# Mutations of an antibody Fv against a MerR-type helix-turn-helix protein

Target, an HTH merR-type domain-containing protein from Candidatus Levybacteria (possibly a single domain of it): MAIQNISLNDLPDLLTVREVAQILRVSPLTIKRWGKRGKLPAIRINSRGDRRYKKEAVLWLLGIQSKEV

Starting antibody Fv: VH: EVQLVQSGAEVKKPGESLKISCQAFGYTFTSYQMEWIRQMPGQGLEWIGLITPGIDHANYNENFKGQATLSADKSSSTAYLQWSSLKASDTAMYFCARGISPLSDESGLAYWGQGTMVTVSS VL: DVVMTQTPLSLPVTPGEPASISCTSGQSLVFLNGNNYLHWYLQKPGQSPKLLIYKASNRASGVPDRFSGSGSGTDFTLKISRVEAEDVGVYFCSQSLETPTTFGQGTKLEIK

The predicted pose of the binder on its target:
Amino acid sequence: MAIQNISLNDLPDLLTVREVAQILRVSPLTIKRWGKRGKLPAIRINSRGDRRYKKEAVLWLLGIQSKEV
Amino acid sequence: EVQLVQSGAEVKKPGESLKISCQAFGYTFTSYQMEWIRQMPGQGLEWIGLITPGIDHANYNENFKGQATLSADKSSSTAYLQWSSLKASDTAMYFCARGISPLSDESGLAYWGQGTMVTVSS
Amino acid sequence: DVVMTQTPLSLPVTPGEPASISCTSGQSLVFLNGNNYLHWYLQKPGQSPKLLIYKASNRASGVPDRFSGSGSGTDFTLKISRVEAEDVGVYFCSQSLETPTTFGQGTKLEIK
Repeated sequence: MAIQNISLNDLPDLLTVREVAQILRVSPLTIKRWGKRGKLPAIRINSRGDRRYKKEAVLWLLGIQSKEV
Repeated sequence: EVQLVQSGAEVKKPGESLKISCQAFGYTFTSYQMEWIRQMPGQGLEWIGLITPGIDHANYNENFKGQATLSADKSSSTAYLQWSSLKASDTAMYFCARGISPLSDESGLAYWGQGTMVTVSS
Repeated sequence: DVVMTQTPLSLPVTPGEPASISCTSGQSLVFLNGNNYLHWYLQKPGQSPKLLIYKASNRASGVPDRFSGSGSGTDFTLKISRVEAEDVGVYFCSQSLETPTTFGQGTKLEIK
């Protein structure tokens, strides 16, 4: 699924770091920091620290980015 | 104009709970993070945590997890700080604050509530 | 927690003279985007803190140009080119790079 130029409603409910990086156009390190600062909360899915991100939070950040013109 | 209006001063006994409010005016409440900071008498500033109302998520200073609870009511544009089982050492001025930018860490905290003095004495 | 250390803690100044406050962090405050997540506040007696400088060197709206910030990494300086009576209060530096946000212990600027 190509994320660029598609309906945001087609996104899965939980996204990987890689998917979020493509949508928000930021590095994975930035995504990790944003999780710690409450901008993009991470959901840990195992003891190894693998993470997922809620579509709701990604969409919220996209809305904020569009206001930062 | 952006304005943060906090609830009034409170006098509490040790073991009681606290709930203070911060009502936001002049901006879209769900587009900005809001931070909570306290200042003990004659001392420096201590970060309690932040709330991101747009996604209903709170982050805490680890020292206050289990004691502090941050929440927001989007319909009234009001953030709340709750504190369970107050101690005398929790006596402080409590502030809510918002950054210039929607993401509060990117710009410093430009807008502050007037503060809520909480006195905890036995 | 990132420790923020200010010097001096007390700063008596004659009006019209320059003033300088140092802030040192226990770790670098520069992130991958090149920004220093270091901010300066002034708290006048009985008031809430007021933002002066954000991200090391950017003046907040309404802050006079006699205030300037500089530095990068771990060492930061707030300068007031000519102190005025209205500048009296406690100055705090703060870092927002790491959680928890932390503050310096404050520098009390007084007119002598």

The site had a basic face, formed by target Arg33, Lys36, Arg37 and Lys39, and a largely hydrophobic patch, formed by Pro41, Trp60, Leu61 and Ile64. Target Leu29 and Thr30 lay on the same helix as Arg33. The light chain initially met this helix, while the heavy chain covered the patch and paired acidic side chains with the basic face. Residues are numbered sequentially along each chain, without an antibody numbering scheme.

All structures and outcomes were computed, and none was confirmed by experiment. Each mutant was compared with the parent sequence, meaning the best design up to that point.

## Heavy-chain G54V and L103N

The heavy-chain G54V and L103N mutant was strongly disfavored by the calculation and had no reliable pose. In the parent, Gly54 in CDR-H2 had grazed target Glu56 and Trp60, and Leu103 in CDR-H3 had packed against target Lys39, Trp60 and Leu61. Crowding by valine or a polar amide on a hydrophobic surface could each have been responsible.

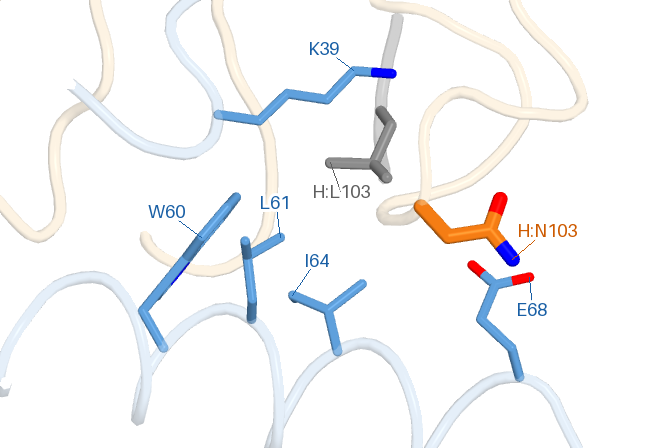
Heavy-chain L103N laid onto the parent pose near target Lys39, Trp60 and Leu61, with the old side chain gray, the new one orange and target residues blue. These views use one predicted model apiece and draw its polar contacts as dashes; only those that persist from model to model count as bonds in the text.

## Heavy-chain D105K

Heavy-chain D105K was predicted to bind far worse, and could not be placed with confidence. Asp105 in CDR-H3 had formed salt bridges with target Arg33 and Lys39 and rested against Arg37. Lysine probably turned this attraction into repulsion.

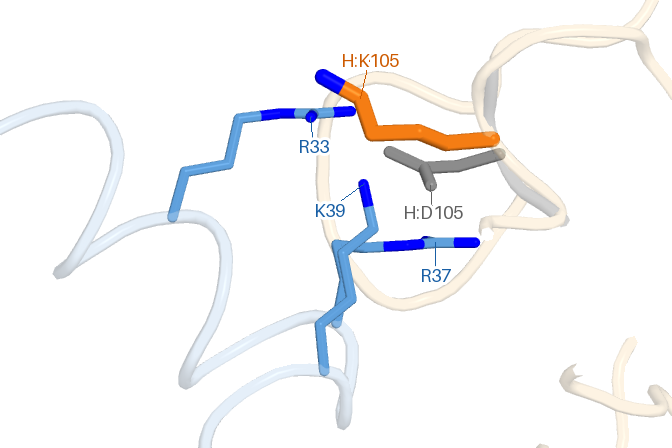
Heavy-chain D105K laid onto the parent pose beside target Arg33, Arg37 and Lys39.

## Heavy-chain T30W and N59Y

Heavy-chain T30W with N59Y was inferior by the score, and its pose was uncertain. Thr30 in CDR-H1 had made a backbone hydrogen bond to target Trp60, while Asn59 in CDR-H2 had skimmed target Gly35 through Gly38. Either aromatic replacement may have been too bulky.

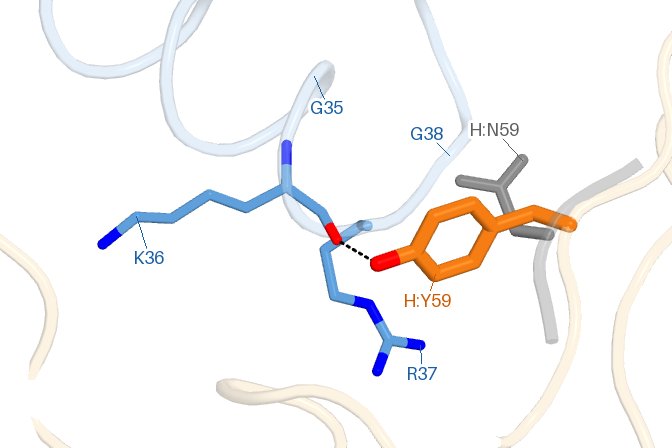
Heavy-chain N59Y with target Gly35, Lys36, Arg37 and Gly38.

## Light-chain L32H

Light-chain L32H raised the predicted affinity and became the parent sequence. Histidine, like the leucine before it, packed on target Leu29 from CDR-L1. Light-chain Phe31 now reached Leu29 too, and heavy-chain Gln33 packed on target Lys39.

Heavy-chain Leu103 moved from target Trp60 and Leu61 to Ile64, Gln65 and Glu68, and heavy-chain Glu106 exchanged target Lys39 for Arg37 as a salt-bridge partner. A flat ring may have seated the light-chain loop better, although the mixed gains and losses left the reason unclear.

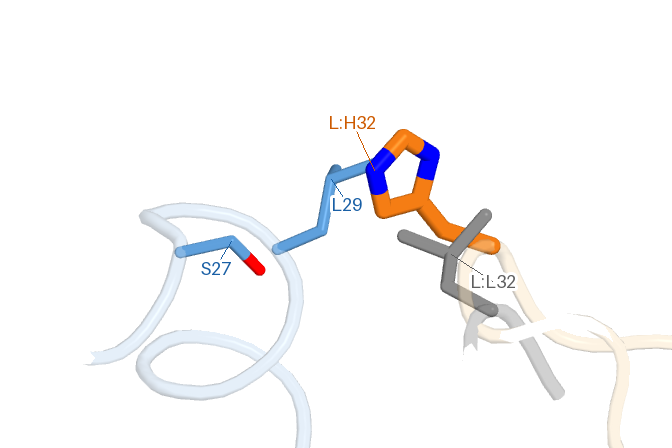
Light-chain L32H beside target Ser27 and Leu29.

## Heavy-chain L103V and light-chain E98W

The calculation strongly disfavored heavy-chain L103V combined with light-chain E98W, and gave no dependable pose. Valine may have been too short to reproduce the packing of leucine on target Ile64, Gln65 and Glu68. Glu98 in CDR-L3 had only brushed target Lys36 and Arg37, but tryptophan added bulk and removed a negative charge near both.

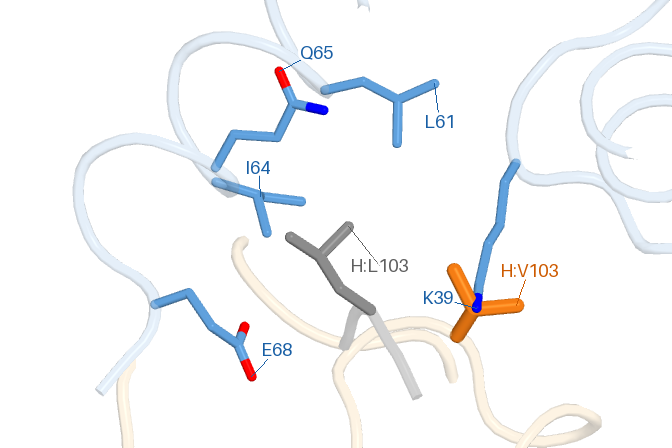
Heavy-chain L103V laid onto the parent pose near target Ile64, Gln65 and Glu68.

## Heavy-chain G54H and P102I

Predicted affinity was lower for heavy-chain G54H with P102I. His54 packed on target Trp60, which glycine had scarcely reached. Ile102 kept the backbone hydrogen bond of proline to target Lys39, but packed on Lys39 and Trp60 instead of Ile64 and Glu68. Heavy-chain Thr30 lost its hydrogen bond to Trp60 and heavy-chain Thr52 its packing there, suggesting that the new contacts displaced useful ones.

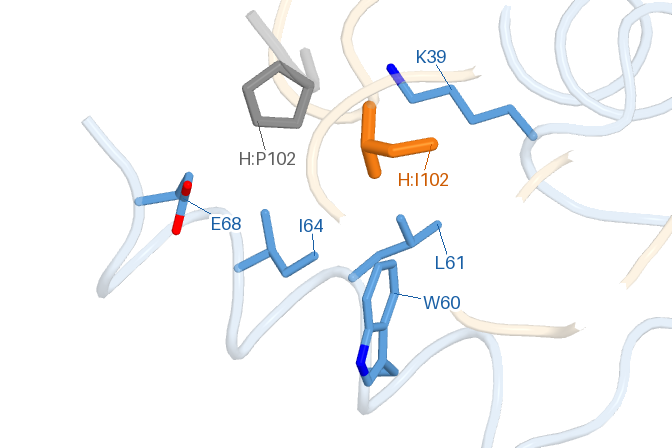
Heavy-chain P102I with target Lys39, Trp60, Ile64 and Glu68.

## Light-chain Y37Q

Light-chain Y37Q left the predicted affinity essentially unchanged and was not retained. Tyr37 in CDR-L1 had packed on target Arg33, which glutamine hardly contacted. Heavy-chain Glu106 lost its salt bridge to Arg33 and light-chain Phe31 left target Leu29, while heavy-chain Leu103 gained packing on target Trp34. The tyrosine ring appeared dispensable.

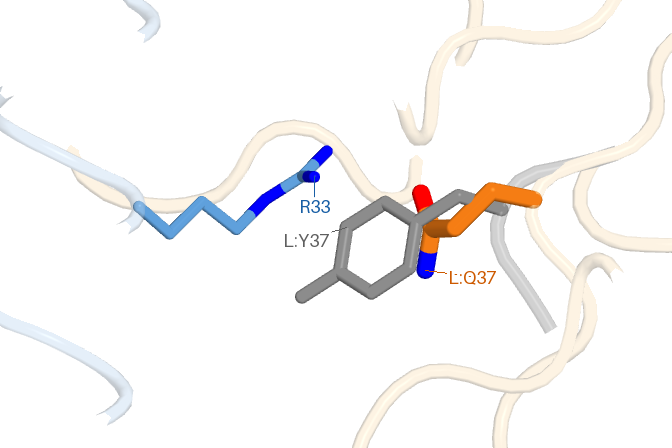
Light-chain Y37Q beside target Arg33.

## Heavy-chain S101M and L103N

Heavy-chain S101M with L103N was far inferior by the score. Ser101 in CDR-H3 had hydrogen-bonded to target Glu68, whereas methionine found no stable partner. Asn103 gave up the packing of leucine and only grazed target Leu61, Leu62 and Gly63. The loop thus lost both a polar and a hydrophobic hold, and their contributions could not be separated.

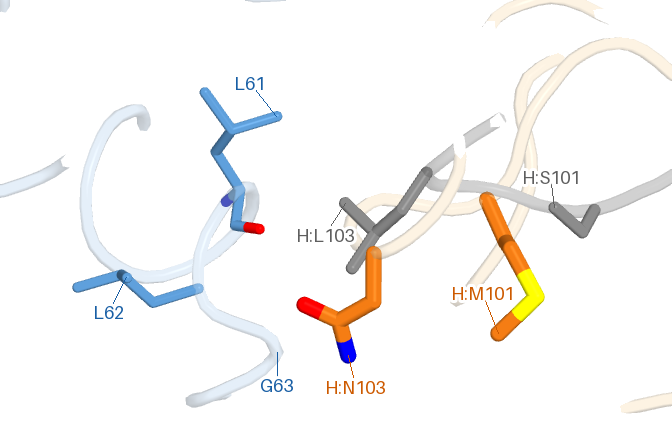
Heavy-chain L103N and S101M near target Leu61, Leu62 and Gly63, with the parent laid onto the mutant pose.

## Light-chain F31H and T99Q

The light-chain F31H and T99Q mutant was predicted to bind much worse, with no trustworthy pose. Phe31 had lain across target Leu29, Thr30 and Arg33, while Thr99 in CDR-L3 had made only slight contact with target Lys36 and Arg37. A smaller, more polar ring may have covered the helix poorly, though glutamine could also have contributed.

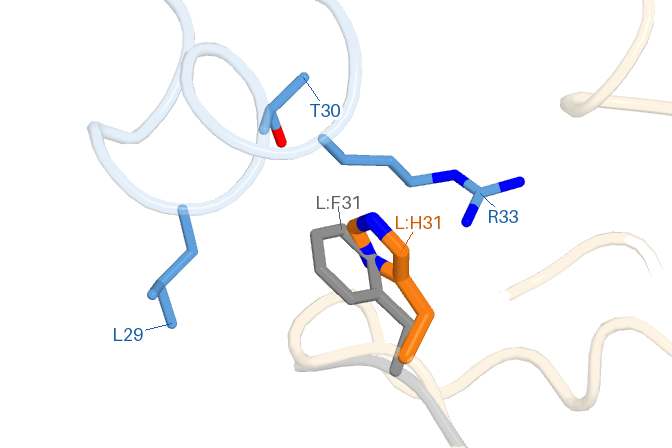
Light-chain F31H laid onto the parent pose beside target Leu29, Thr30 and Arg33.

## Heavy-chain T52N and S101V

Heavy-chain T52N with S101V sharply lowered the predicted affinity. Asn52 in CDR-H2 still packed on target Trp60 but lacked the hydrogen bond of threonine to the target Gly38 backbone. Val101 packed on target Glu68 instead of hydrogen-bonding to it. Heavy-chain Gln33, Glu35 and Leu50 all lost contacts with target Arg37, and a new bond from heavy-chain Asn59 to its backbone apparently did not compensate.

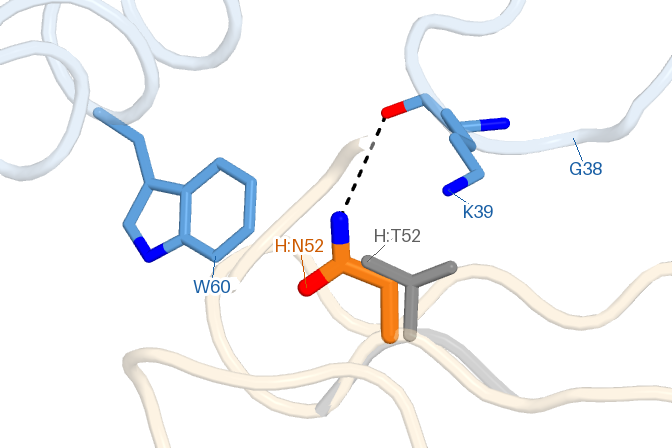
Heavy-chain T52N with target Gly38, Lys39 and Trp60.

## Heavy-chain L103R and E106Q

Heavy-chain L103R with E106Q was heavily disfavored by the calculation. Arg103 abandoned the leucine's site near target Ile64, hydrogen-bonded to target Lys39 and Trp60, and packed on Trp60, Leu61 and Gly63. Gln106 replaced salt bridges to target Arg33 and Arg37 with a hydrogen bond to the Arg37 backbone, and light-chain Thr101 lost its bond to Arg37. Both mutations made CDR-H3 less negative, which probably suited the basic face poorly.

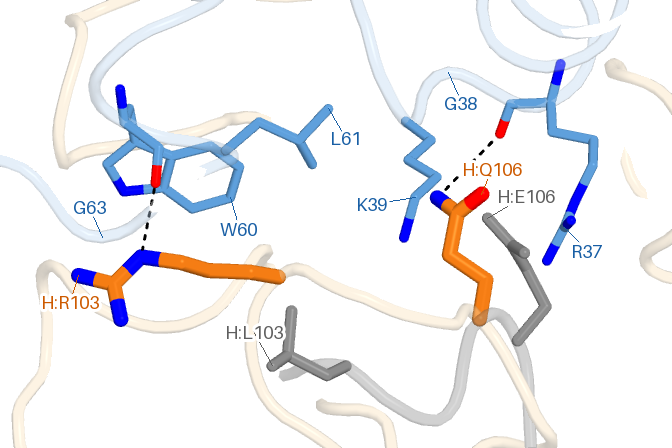
Heavy-chain L103R and E106Q with target Arg37, Lys39, Trp60 and Leu61, with the parent laid onto the mutant pose.

## Heavy-chain S31Y and G54L

Predicted binding was far worse for heavy-chain S31Y with G54L, and the pose was unresolved. Ser31 in CDR-H1 had lightly touched target Trp60 and Ile64, and Gly54 had also bordered Trp60. Every larger residue tried at position 54 had occurred in a disfavored mutant, consistent with limited room, but always alongside another mutation.

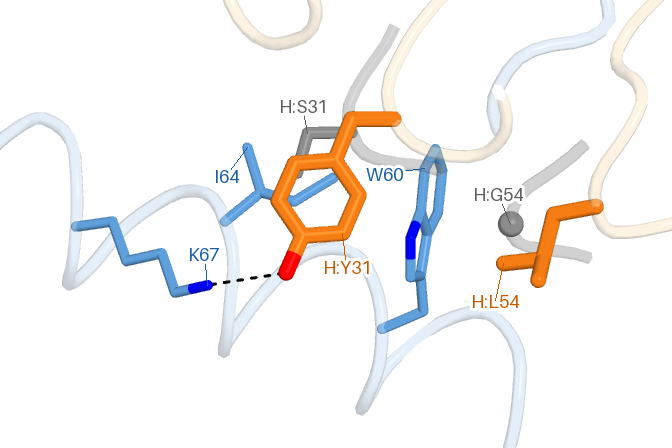
Heavy-chain S31Y and G54L with target Trp60, Ile64 and Lys67.

## Light-chain F31G

Light-chain F31G alone was far inferior by the score. Glycine kept none of the ring's packing on target Leu29, Thr30 and Arg33. The pose also shifted: heavy-chain Leu103 returned to target Trp60 and Leu61, while heavy-chain Gln33 and Leu50 lost contacts with target Arg37. The phenylalanine therefore seemed to help position the whole Fv.

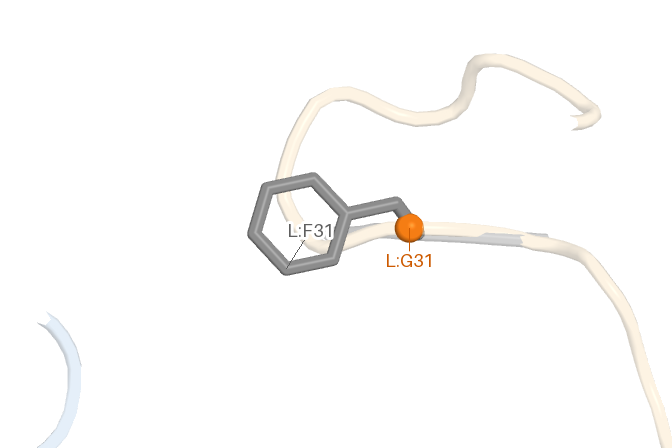
Light-chain F31G with the parent laid onto the mutant pose and no target residue close enough to be drawn.

## Light-chain Y37P and T101D

Light-chain Y37P with T101D was favored by the calculation, and both mutations entered the parent sequence. Pro37 lost the packing of tyrosine on target Arg33, while Asp101 in CDR-L3 converted a hydrogen bond with target Arg37 into a salt bridge. Heavy-chain Leu103 gained a backbone hydrogen bond to target Lys39. As with Y37Q, heavy-chain Glu106 released Arg33 and light-chain Phe31 left target Leu29. The new charge pair was chemically well matched, but neither mutation was tested alone.

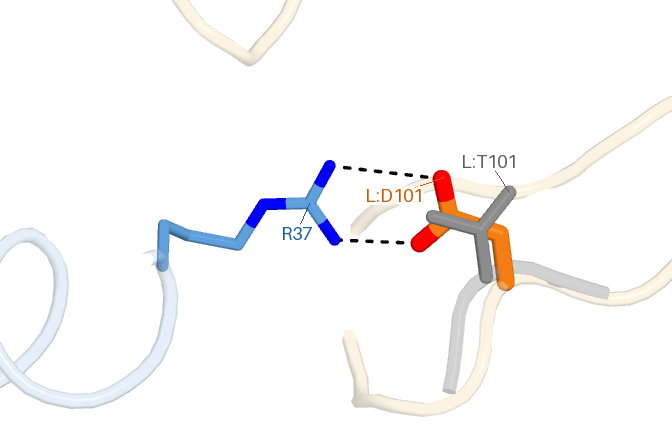
Light-chain T101D beside target Arg37.

## Heavy-chain S31T

Heavy-chain S31T was about level with the parent by the score and was not carried forward. Threonine packed on target Ile64, which serine had only brushed, and heavy-chain Gln33 gained a hydrogen bond to target Lys39. These gains may have been offset, since heavy-chain Leu103 lost its bond to Lys39 and heavy-chain Asp105 its salt bridge to target Arg37.

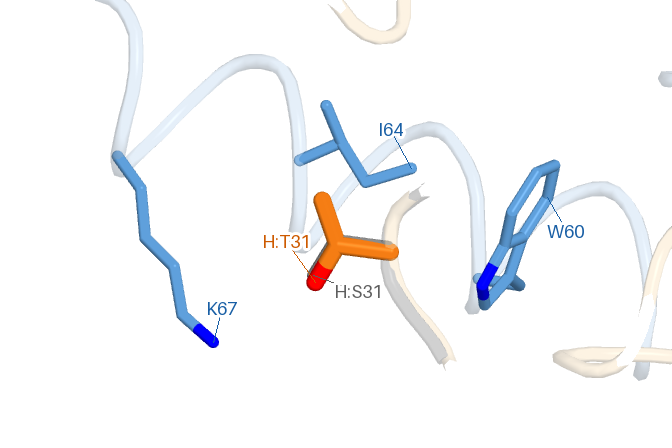
Heavy-chain S31T with target Trp60, Ile64 and Lys67.

## Heavy-chain L50F and D105N

Predicted affinity fell steeply with heavy-chain L50F and D105N, and no credible pose emerged. Leu50 in CDR-H2 had packed on target Arg37, and Asp105 had formed salt bridges with target Arg33 and Arg37. Together with D105K, the result suggested a need for negative charge at position 105, although phenylalanine might also have crowded Arg37.

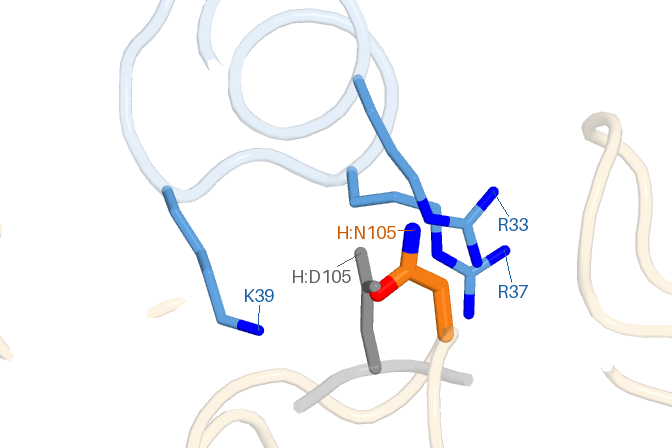
Heavy-chain D105N laid onto the parent pose beside target Arg33, Arg37 and Lys39.

## Heavy-chain G99R and light-chain H32F

Heavy-chain G99R with light-chain H32F was predicted to bind better, and both mutations were kept. Phe32 extended the packing of histidine from target Leu29 to Thr30. Arg99 in CDR-H3 replaced a glycine that had no steady contact and placed a positive charge near target Arg37, an arrangement that did not explain the gain.

Heavy-chain Gln33 gained a hydrogen bond to target Lys39, heavy-chain Leu103 switched its backbone bond from Lys39 to target Trp34, and heavy-chain Leu50 no longer packed on Arg37. Neither mutation could be credited separately.

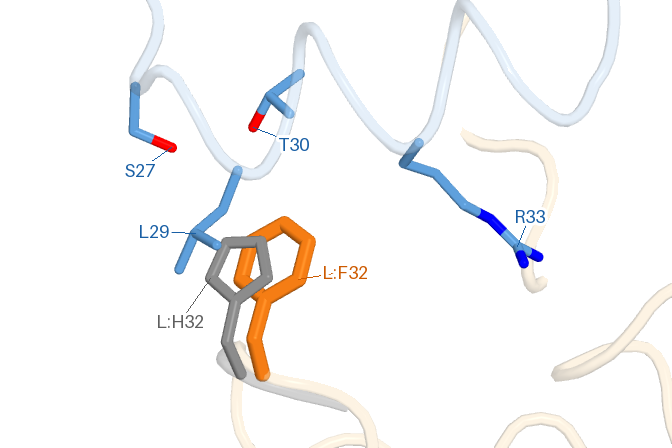
Light-chain H32F with target Ser27, Leu29, Thr30 and Arg33.

## Final design and preferences of the target

The best design carried heavy-chain G99R and light-chain L32F, Y37P and T101D. It was far superior to the starting Fv by the score, and its interface was modelled with confidence.

Final sequence: VH: EVQLVQSGAEVKKPGESLKISCQAFGYTFTSYQMEWIRQMPGQGLEWIGLITPGIDHANYNENFKGQATLSADKSSSTAYLQWSSLKASDTAMYFCARRISPLSDESGLAYWGQGTMVTVSS VL: DVVMTQTPLSLPVTPGEPASISCTSGQSLVFFNGNNPLHWYLQKPGQSPKLLIYKASNRASGVPDRFSGSGSGTDFTLKISRVEAEDVGVYFCSQSLETPDTFGQGTKLEIK

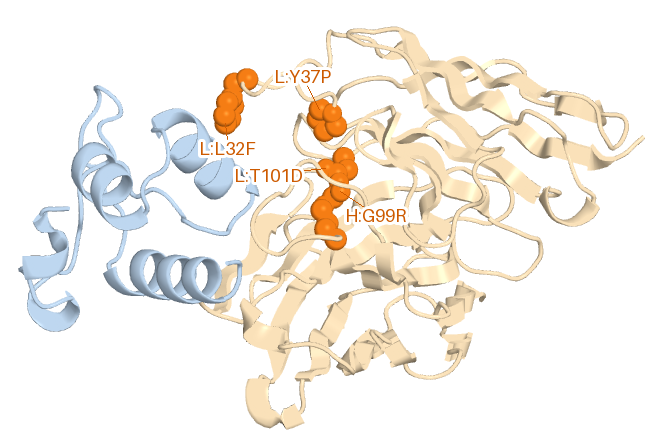
The final complex, with the target pale blue, the Fv pale orange and side chains differing from the start shown as orange spheres.

On the basic face, the predictions favored acidic partners. Heavy-chain Asp105 paired with target Arg33 and Lys39, while heavy-chain Glu35 and light-chain Asp101 paired with target Arg37. Along target Leu29, Thr30 and Arg33, they favored rings, with phenylalanine at light-chain position 31 and histidine or phenylalanine at 32. Light-chain position 37 did not need one.

Around the hydrophobic patch, the favored designs kept heavy-chain Ile55 on target Pro41 and Trp60, and heavy-chain Pro102 and Leu103 on target Ile64. Heavy-chain Thr30, Gln33 and Thr52 supplied hydrogen bonds to target Trp60, Arg37 and Gly38, respectively.

The predictions argued most directly against reversing the charge of heavy-chain Asp105 or removing the ring of light-chain Phe31. Less certainly, because the mutations came in pairs, they argued against replacing heavy-chain Leu103 with a shorter or polar residue, removing the hydroxyl of heavy-chain Ser101, or adding bulk at heavy-chain Gly54.